Biochemist: The target is ribosomal protein S18-alanine N-acetyltransferase from Vogesella.

Its sequence is: MAELCRIVDVLAAADIANAEAASTTHPWSSTMYAESIEGQDQVFAYHAEQQQAIGFAVLLQVLDEAHLQNVFICQPWQRLGHGRQLLQQLMQHAAKQGASRMLLEVRESNLAARQLYLSCGFRETGQRKHYYRTDSGPREHAILMEAQL

The starting minibinder is: SREAEFRRALTEAISLYLSYRQFRLEGPSPDDESVIELERGYKAQFREAISVYGRNPSDVDQLERFLR

The predicted pose of the binder on its target:
């Protein structure tokens, strides 16, 4: 059904950033997406056949480690199970590229994402204190998570 | 072991690089002193990982791209 497509055209960066801003509370900028597309990252769209994107992800793979830098589901498609499917396909892709594990950071307060990652085989391995900016309070911890692939 | 030492060094280097990217996401100018210090830090850690690494040249080339 839905499939990962590698994005290689830097002109897509603004559209991805706009989709994220409409869908999440801490969106990446167009500049950050452009840097990922032109740099060492793999940027993916998650498409149903011949349809608009359901979600997007940014993956950095260095040797046998895959780092999931960002992932989101576009607002109209949220809470329909697409996040799990996208994550599973990213894990399969990274394994095919030779990664032995996938790592990520997630806001301590993002309980839904943490539960999703646990259900996909991630485990919590630590934290980084005061890692994420918040709107109006102290910085929020990041929970570090890792899955074997 | 040397492999375990390398894996810790690599994971830390990438983690520092990603911290640098996260800080940039929050809006500081590339000229901000904290941004410069984070950049210096992750590059130092990549140099450390390379110094422990005894694998083939193409793997080293991938790591060295972070130093540019």
């Amino acid at each position: 059904m839905a499939e990962l497509c590698r994005i290689v055209d830097v002109l897509a960066a603004a559209d991805i950033a706009n989709a994220e801003a409409a869908s999440t509370t801490h969106p990446w900028s167009s500049t950050m997406y452009a840097e990922s597309i032109e740099g060492q990252d793999q940027v993916f769209a998650y498409h149903a056949e011949q349809q608009q994107a359901i979600g997007f992800a940014v993956l950095l793979q260095v040797l046998d480690e895959a780092h999931l830098q960002n992932v989101f589901i576009c607002q109209p498609w949220q809470r329909l199970g697409h996040g799990r499917q996208l994550l599973q396909q990213l894990m399969q892709h990274a394994a095919k590229q030779g990664a032995s594990r996938m790592l990520l950071e997630v806001r301590e307060s993002n309980l839904a994402a943490r539960q999703l990652y646990l259900s996909c085989g991630f485990r919590e391995t630590g934290q980084r204190k005061h890692y994420y900016r918040t709107d109006s309070g102290p910085r929020e911890h990041a929970i570090l998570m890792e899955a074997q692939l | 072991s040397r492999e375990a030492e390398f894996r810790r060094a690599l994971t830390e280097a990438i983690s520092l690089y990603l911290s640098y990217r996260q800080f940039r996401l929050e809006g500081p100018s590339p000229d901000d002193e904290s941004v410069i210090e984070l950049e210096r830090g992750y590059k130092a850690q990549f140099r450390e990982a390379i110094s422990v690494y005894g694998r083939n040249p193409s793997d080293v080339d991938q790591l060295e791209r972070f130093l540019r």

Structural biologist: All structures and binding effects here are model predictions, so experiments might show something different.

Biochemist: How does the binder fare with Arg7 to Leu, Leu10 to Glu and Ile14 to Gln?

Structural biologist: It is predicted to bind far worse than the start, and cannot be placed reliably. In the starting binder's first helix, Arg7 pairs with target Asp64, Leu10 grazes target Val62 and Leu63, and Ile14 rests against target Val62 and His67. Losing a salt bridge while putting polar groups beside hydrophobic ones probably hurts.

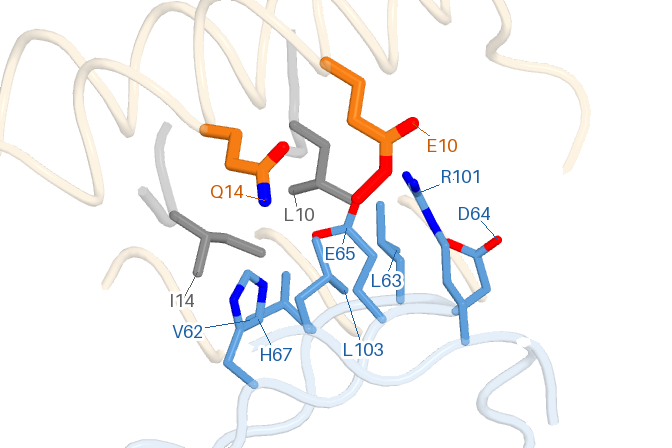
Binder Leu10 to Glu and Ile14 to Gln near target Val62, Leu63 and His67, with old side chains gray, new ones orange and target residues blue. In every panel, a dashed line is a polar contact in that particular model; the text goes by what most predictions agree on, which may be fewer bonds.

Biochemist: What about Tyr17 to Phe, Leu25 to Lys, Glu26 to Ala and the binder's Leu63 to Ile?

Structural biologist: This candidate scores below the start. Position 17 loses target Leu60, position 25 loses target Trp28, and Ala26 gives up hydrogen bonds to target Arg133 and a salt bridge to target Arg139. Any of these losses could matter.

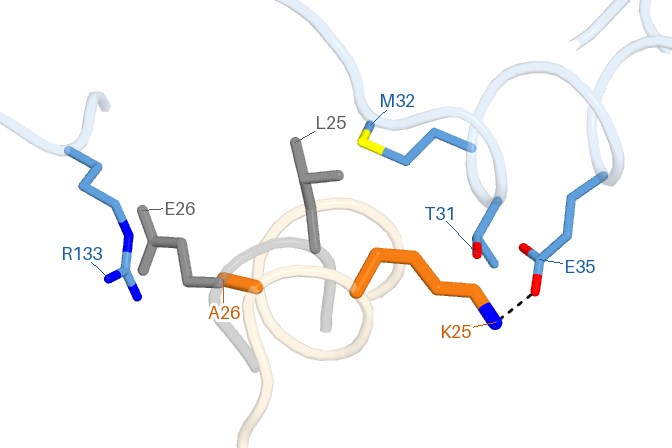
Binder Leu25 to Lys and Glu26 to Ala near target Met32 and Arg133, with the old binder overlaid on the new pose.

Biochemist: And Ile14 to Leu, Arg21 to Tyr and Arg24 to Val?

Structural biologist: Predicted binding is far worse, with no dependable pose. In the start, binder Arg21 hydrogen-bonds to target Ser36 and the Met32 backbone and pairs with target Asp41, while binder Arg24 pairs with target Glu35. Removing both positive charges plausibly suits this acidic patch poorly.

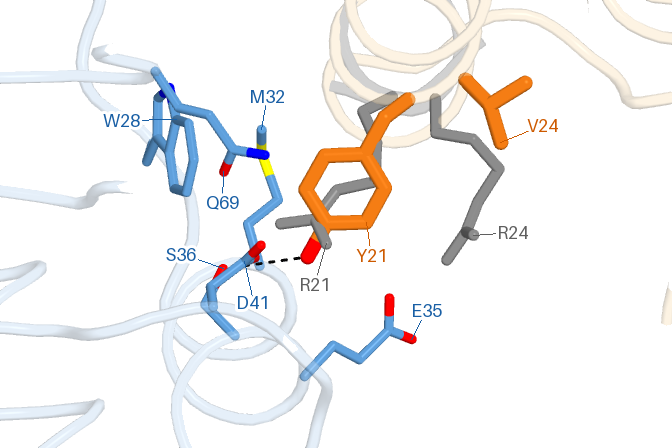
Binder Arg21 to Tyr and Arg24 to Val beside target Met32, Glu35, Ser36 and Asp41.

Biochemist: What does Arg65 to His do alone?

Structural biologist: The modelled interaction is about unchanged, so the start remains the incumbent. This third-helix position still leans on target Gln40, and histidine adds a hydrogen bond there without evident benefit.

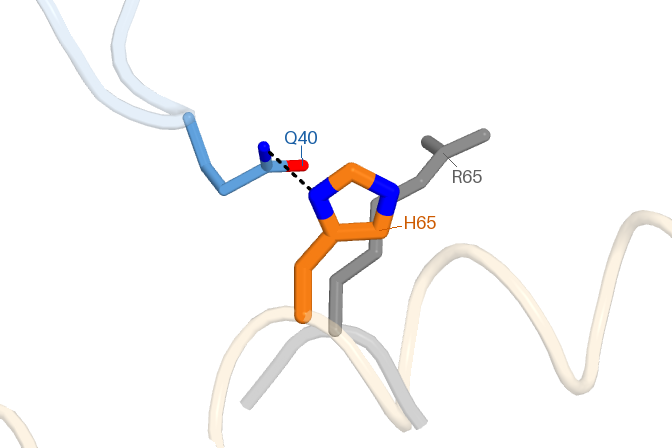
Binder Arg65 to His beside target Gln40.

Biochemist: How about Arg24 to Met, Ser58 to Pro and Gln62 to Glu?

Structural biologist: Together they are predicted to impair binding greatly. The pose shifts, position 24 loses its salt bridge to target Glu35, and position 62 loses hydrogen bonds to the backbone of target Gln61 and Leu63. Proline might also disturb the binder's third helix, but the effects cannot be separated.

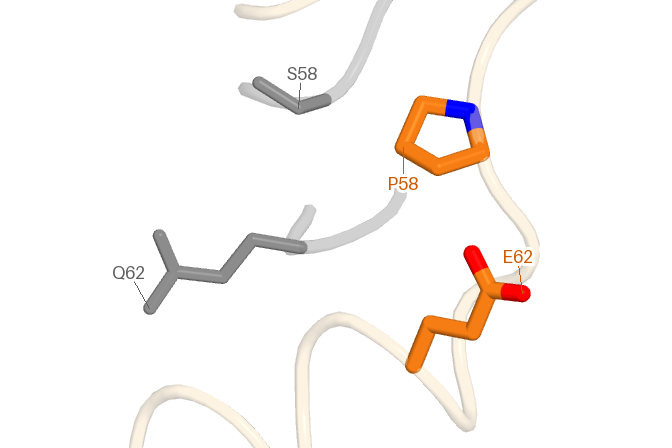
Binder Gln62 to Glu and Ser58 to Pro, with the old binder overlaid on the new pose and no target residue near enough to draw.

Biochemist: What happens with Tyr20 to Arg?

Structural biologist: It is predicted to bind better and becomes the incumbent. The tyrosine has no lasting target contact, and the arginine only brushes target Glu35. Nearby, binder Tyr17 gains a hydrogen bond to target Asp41, although some hydrogen bonds elsewhere disappear. Extra positive charge near the acidic patch may explain the gain.

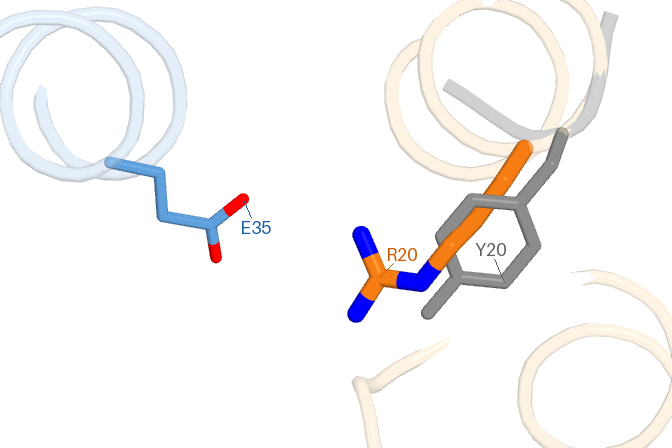
Binder Tyr20 to Arg beside target Glu35.

Biochemist: On that background, what of Gln22 to His, Arg24 to Met and Asp59 to Ile?

Structural biologist: The modelled interaction gets stronger, and all three are carried forward. Binder His22 keeps the packing against target Tyr131 and Tyr132 and adds a hydrogen bond to the former's backbone. Binder Met24 lies against target Met32 and Glu35, while binder Arg21 takes over the salt bridge to that glutamate. Binder Ile59 gives target Leu63 a hydrophobic neighbour. Each could contribute.

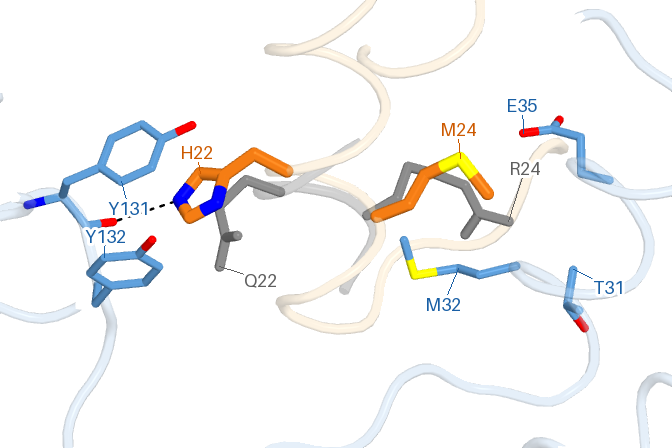
Binder Gln22 to His and Arg24 to Met near target Met32, Glu35, Tyr131 and Tyr132.

Biochemist: And Arg65 to Gly?

Structural biologist: It scores about level with the incumbent and is not kept. Packing against target Gln40 goes, but the binder's backbone still hydrogen-bonds to it, suggesting that this side chain is dispensable.

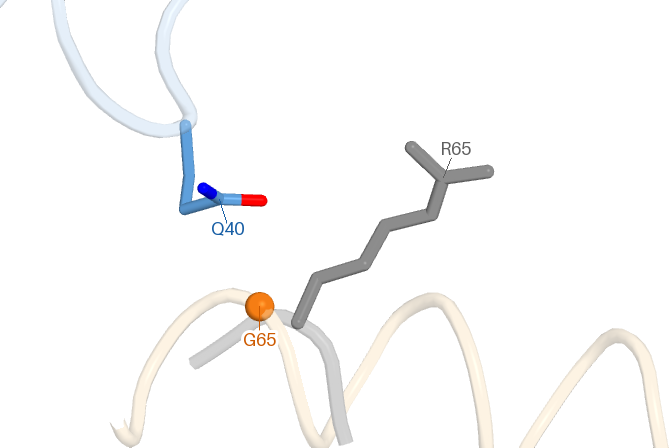
Binder Arg65 to Gly beside target Gln40.

Biochemist: What comes of Leu10 to Ile, Leu18 to Ile and Met24 to Tyr?

Structural biologist: This candidate scores far below the incumbent. Both isoleucines touch the target, but Tyr24 loses methionine's contacts with target Met32 and Glu35. The binder shifts, and its Tyr17 and His22 lose their hydrogen bonds. The altered side-chain shapes may seat the first helix differently.

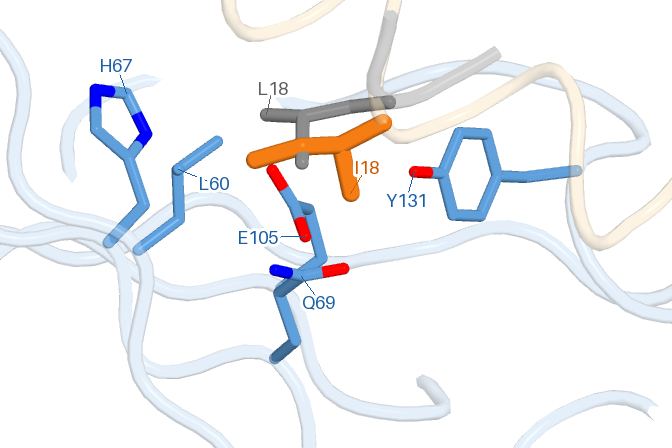
Binder Leu18 to Ile near target Leu60, His67 and Gln69.

Biochemist: How about His22 to Arg, Met24 to Arg, Leu25 to Phe and Ile36 to Ala?

Structural biologist: The modelled interaction gets much weaker. Binder Arg24 regains its salt bridge to target Glu35, but Phe25 lacks leucine's contact with target Trp28. The pose moves, breaking the hydrogen bond from binder Tyr17 to target Asp41. Extra bulk at position 25 is one possible cause.

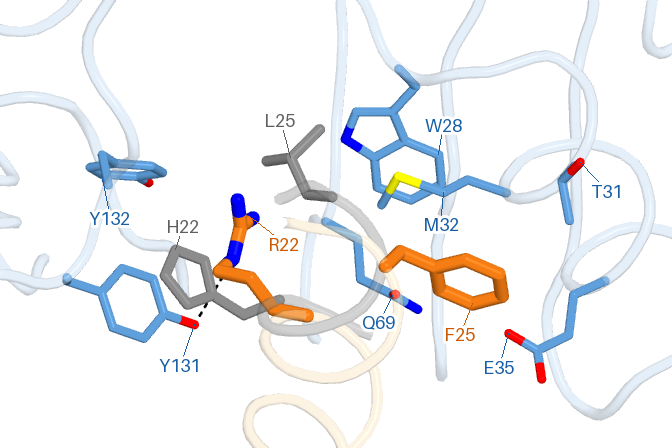
Binder Leu25 to Phe and His22 to Arg near target Trp28, Met32, Tyr131 and Tyr132.

Biochemist: What about Arg21 to Gln, Phe46 to Tyr and the binder's Leu63 to Thr?

Structural biologist: The candidate is predicted to bind far worse. The incumbent's Arg21 reaches target Trp28, Met32, Glu35, Ser36, Asp41 and Gln69, whereas the shorter, neutral glutamine merely skims Met32. The other mutated positions hardly meet the target, so losing arginine is the likeliest cause, though it is not isolated.

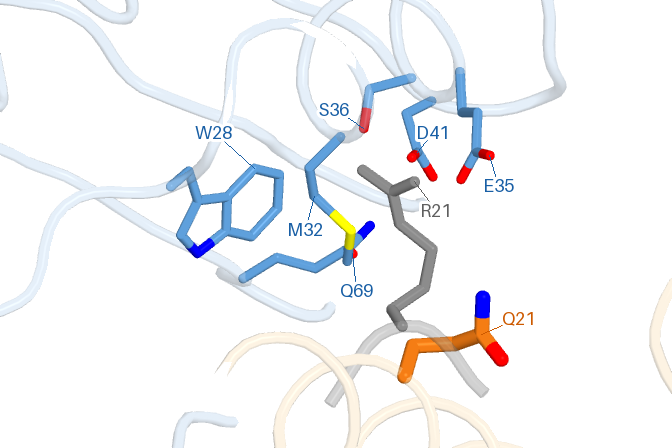
Binder Arg21 to Gln near target Trp28, Met32, Glu35 and Asp41.

Biochemist: And Phe23 to Leu, Leu25 to Ala, Pro28 to Leu and Arg65 to Gly?

Structural biologist: They are predicted to improve binding, and all four join the incumbent. Binder Ala25 keeps target Met32 but loses Trp28, and binder Gly65 keeps its backbone bond to target Gln40. Positions 23 and 28 make no persistent contact. Elsewhere, binder Leu10 settles against target Val62 and Leu63, and binder Glu26 against target Tyr132. The contacts do not clearly explain the gain.

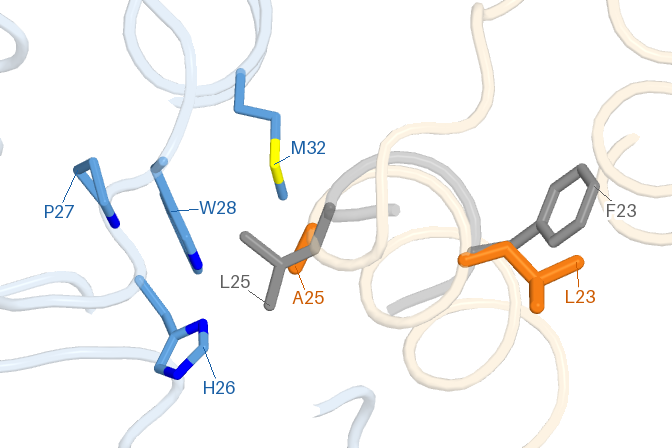
Binder Leu25 to Ala and Phe23 to Leu, with target Trp28 and Met32.

Biochemist: What follows from Tyr17 to Asn, Arg20 to His, Arg21 to Tyr and Gly65 to His?

Structural biologist: The candidate scores far below the incumbent, in a shifted pose. Binder Asn17 loses target Asp41 and Leu60, and His20 loses the salt bridge that Arg20 by now makes with target Glu35. Binder Tyr21 still covers target Trp28 and Met32 but lacks arginine's polar bonds, suggesting that packing alone is insufficient here.

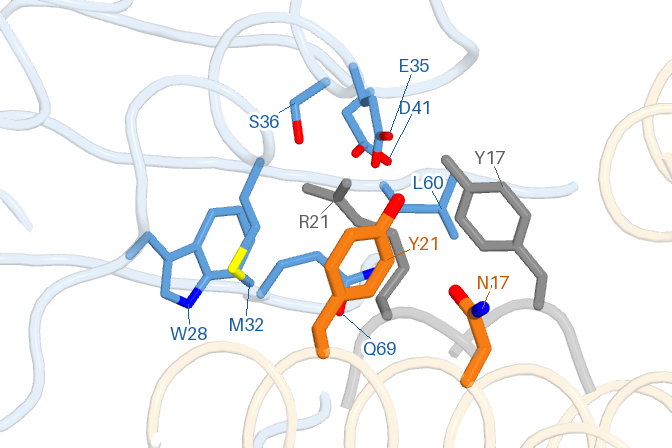
Binder Arg21 to Tyr and Tyr17 to Asn near target Trp28, Met32, Asp41 and Leu60.

Biochemist: How do Ile14 to Val, Leu18 to Tyr, Glu26 to Tyr and Phe66 to Tyr fare?

Structural biologist: They are predicted to impair binding severely. Each tyrosine finds a hydrogen bond, but the binder moves. Position 18 loses target His67, positions 14 and 66 lose target Val62, and position 26 loses its salt bridge to target Arg139. The new bonds apparently cannot replace the original fit.

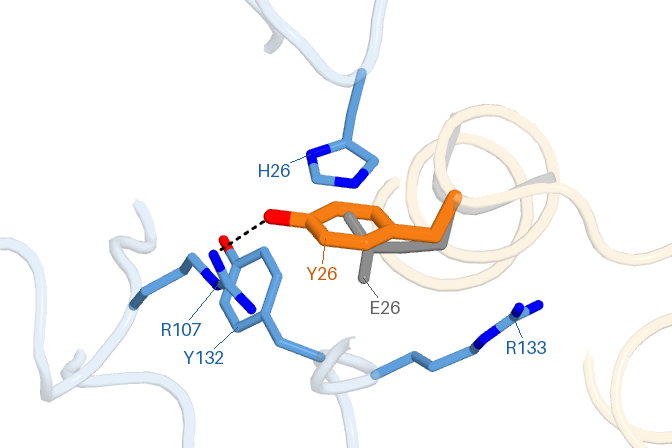
Binder Glu26 to Tyr near target His26, Arg107 and Arg133, with the old binder overlaid on the new pose.

Biochemist: What about Glu5 to Arg, Ser34 to Lys and Gln62 to Val?

Structural biologist: Predicted binding is about the same, so the incumbent stays. Positions 5 and 34 have no stable target contact either way. Binder Val62 gives up a hydrogen bond to the backbone of target Gln61, which therefore seems nonessential.

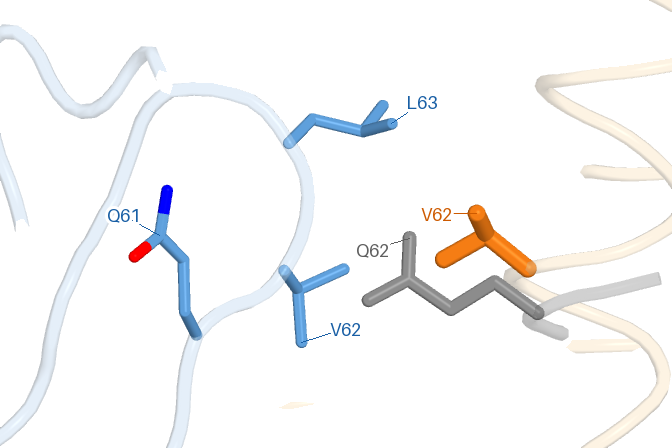
Binder Gln62 to Val beside target Gln61, Val62 and Leu63.

Biochemist: And Arg7 to Gln, Arg20 to Leu and Ile59 to Asn?

Structural biologist: The modelled interaction gets far weaker. Salt bridges to target Asp64 and Glu35 vanish, and binder Asn59 sets a polar group against target Leu63. Lost charge pairing probably contributes, consistent with the earlier gain from binder Arg20.

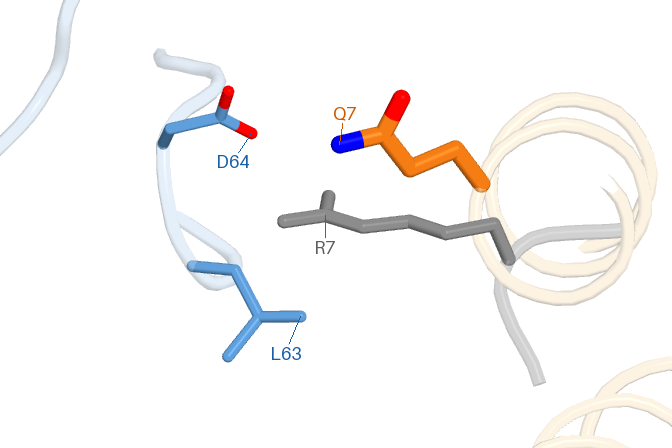
Binder Arg7 to Gln beside target Leu63 and Asp64.

Biochemist: What of Ile14 to Ser, the binder's Leu63 to Phe and Gly65 to Ser?

Structural biologist: This candidate is predicted to bind worse. Small, polar Ser14 loses target His67 and scarcely reaches target Val62, and binder Arg7 loses its salt bridge. Binder Phe63 meets target Val62 and Ser65 hydrogen-bonds to target Gln40, apparently without compensating.

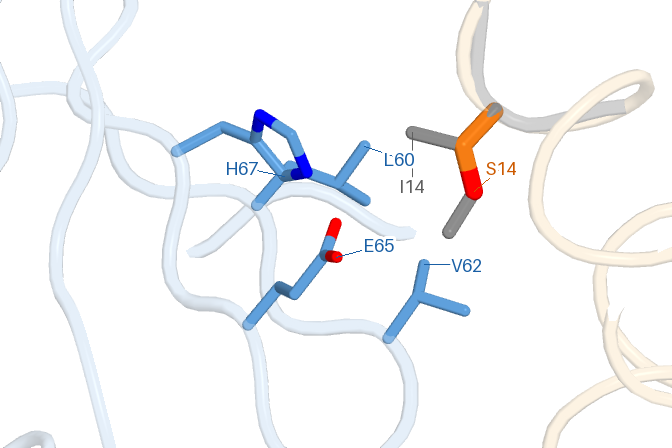
Binder Ile14 to Ser near target Val62 and His67.

Biochemist: Which design comes out best overall?

Structural biologist: The incumbent carrying Tyr20 to Arg, Gln22 to His, Phe23 to Leu, Arg24 to Met, Leu25 to Ala, Pro28 to Leu, Asp59 to Ile and Arg65 to Gly. It is predicted to bind far better than the start, with a confidently modelled interface.

Its sequence is: SREAEFRRALTEAISLYLSRRHLMAEGLSPDDESVIELERGYKAQFREAISVYGRNPSIVDQLEGFLR

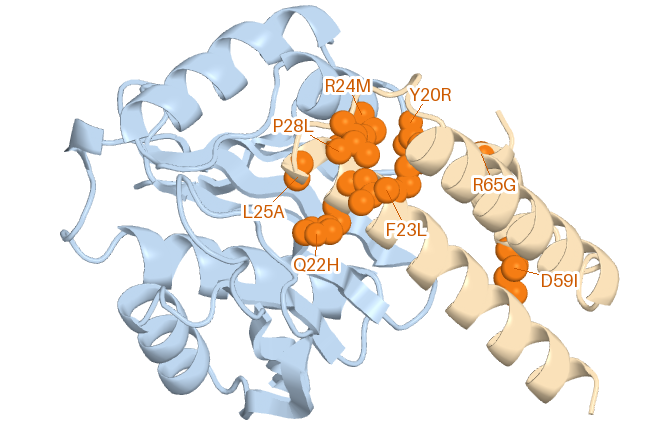
The whole final complex, with the target pale blue, the binder pale orange and side chains that differ from the start as orange spheres.

Biochemist: So what does this target want from a binder?

Structural biologist: The predictions favor an interface carried mainly by the first helix, though most evidence comes from grouped mutations. At its centre, binder Arg21 pairs with target Glu35 and Asp41, supported by binder Arg20 and Tyr17. Toward its ends, binder Arg7 pairs with target Asp64, and binder Glu26 with target Arg139.

They also favor hydrophobic side chains at binder positions 6, 10, 14, 18, 59 and 66, covering target Leu60, Val62, Leu63 and His67. Binder His22 suits target Tyr131 and Tyr132, while binder Met24 and Ala25 suit target Met32. Binder position 65 tolerates histidine or glycine.

The changes to avoid are those seen in candidates predicted to bind worse: neutralizing binder positions 7, 20, 21 or 26, making 10 or 14 polar, and putting aromatic bulk at 18, 24 or 25.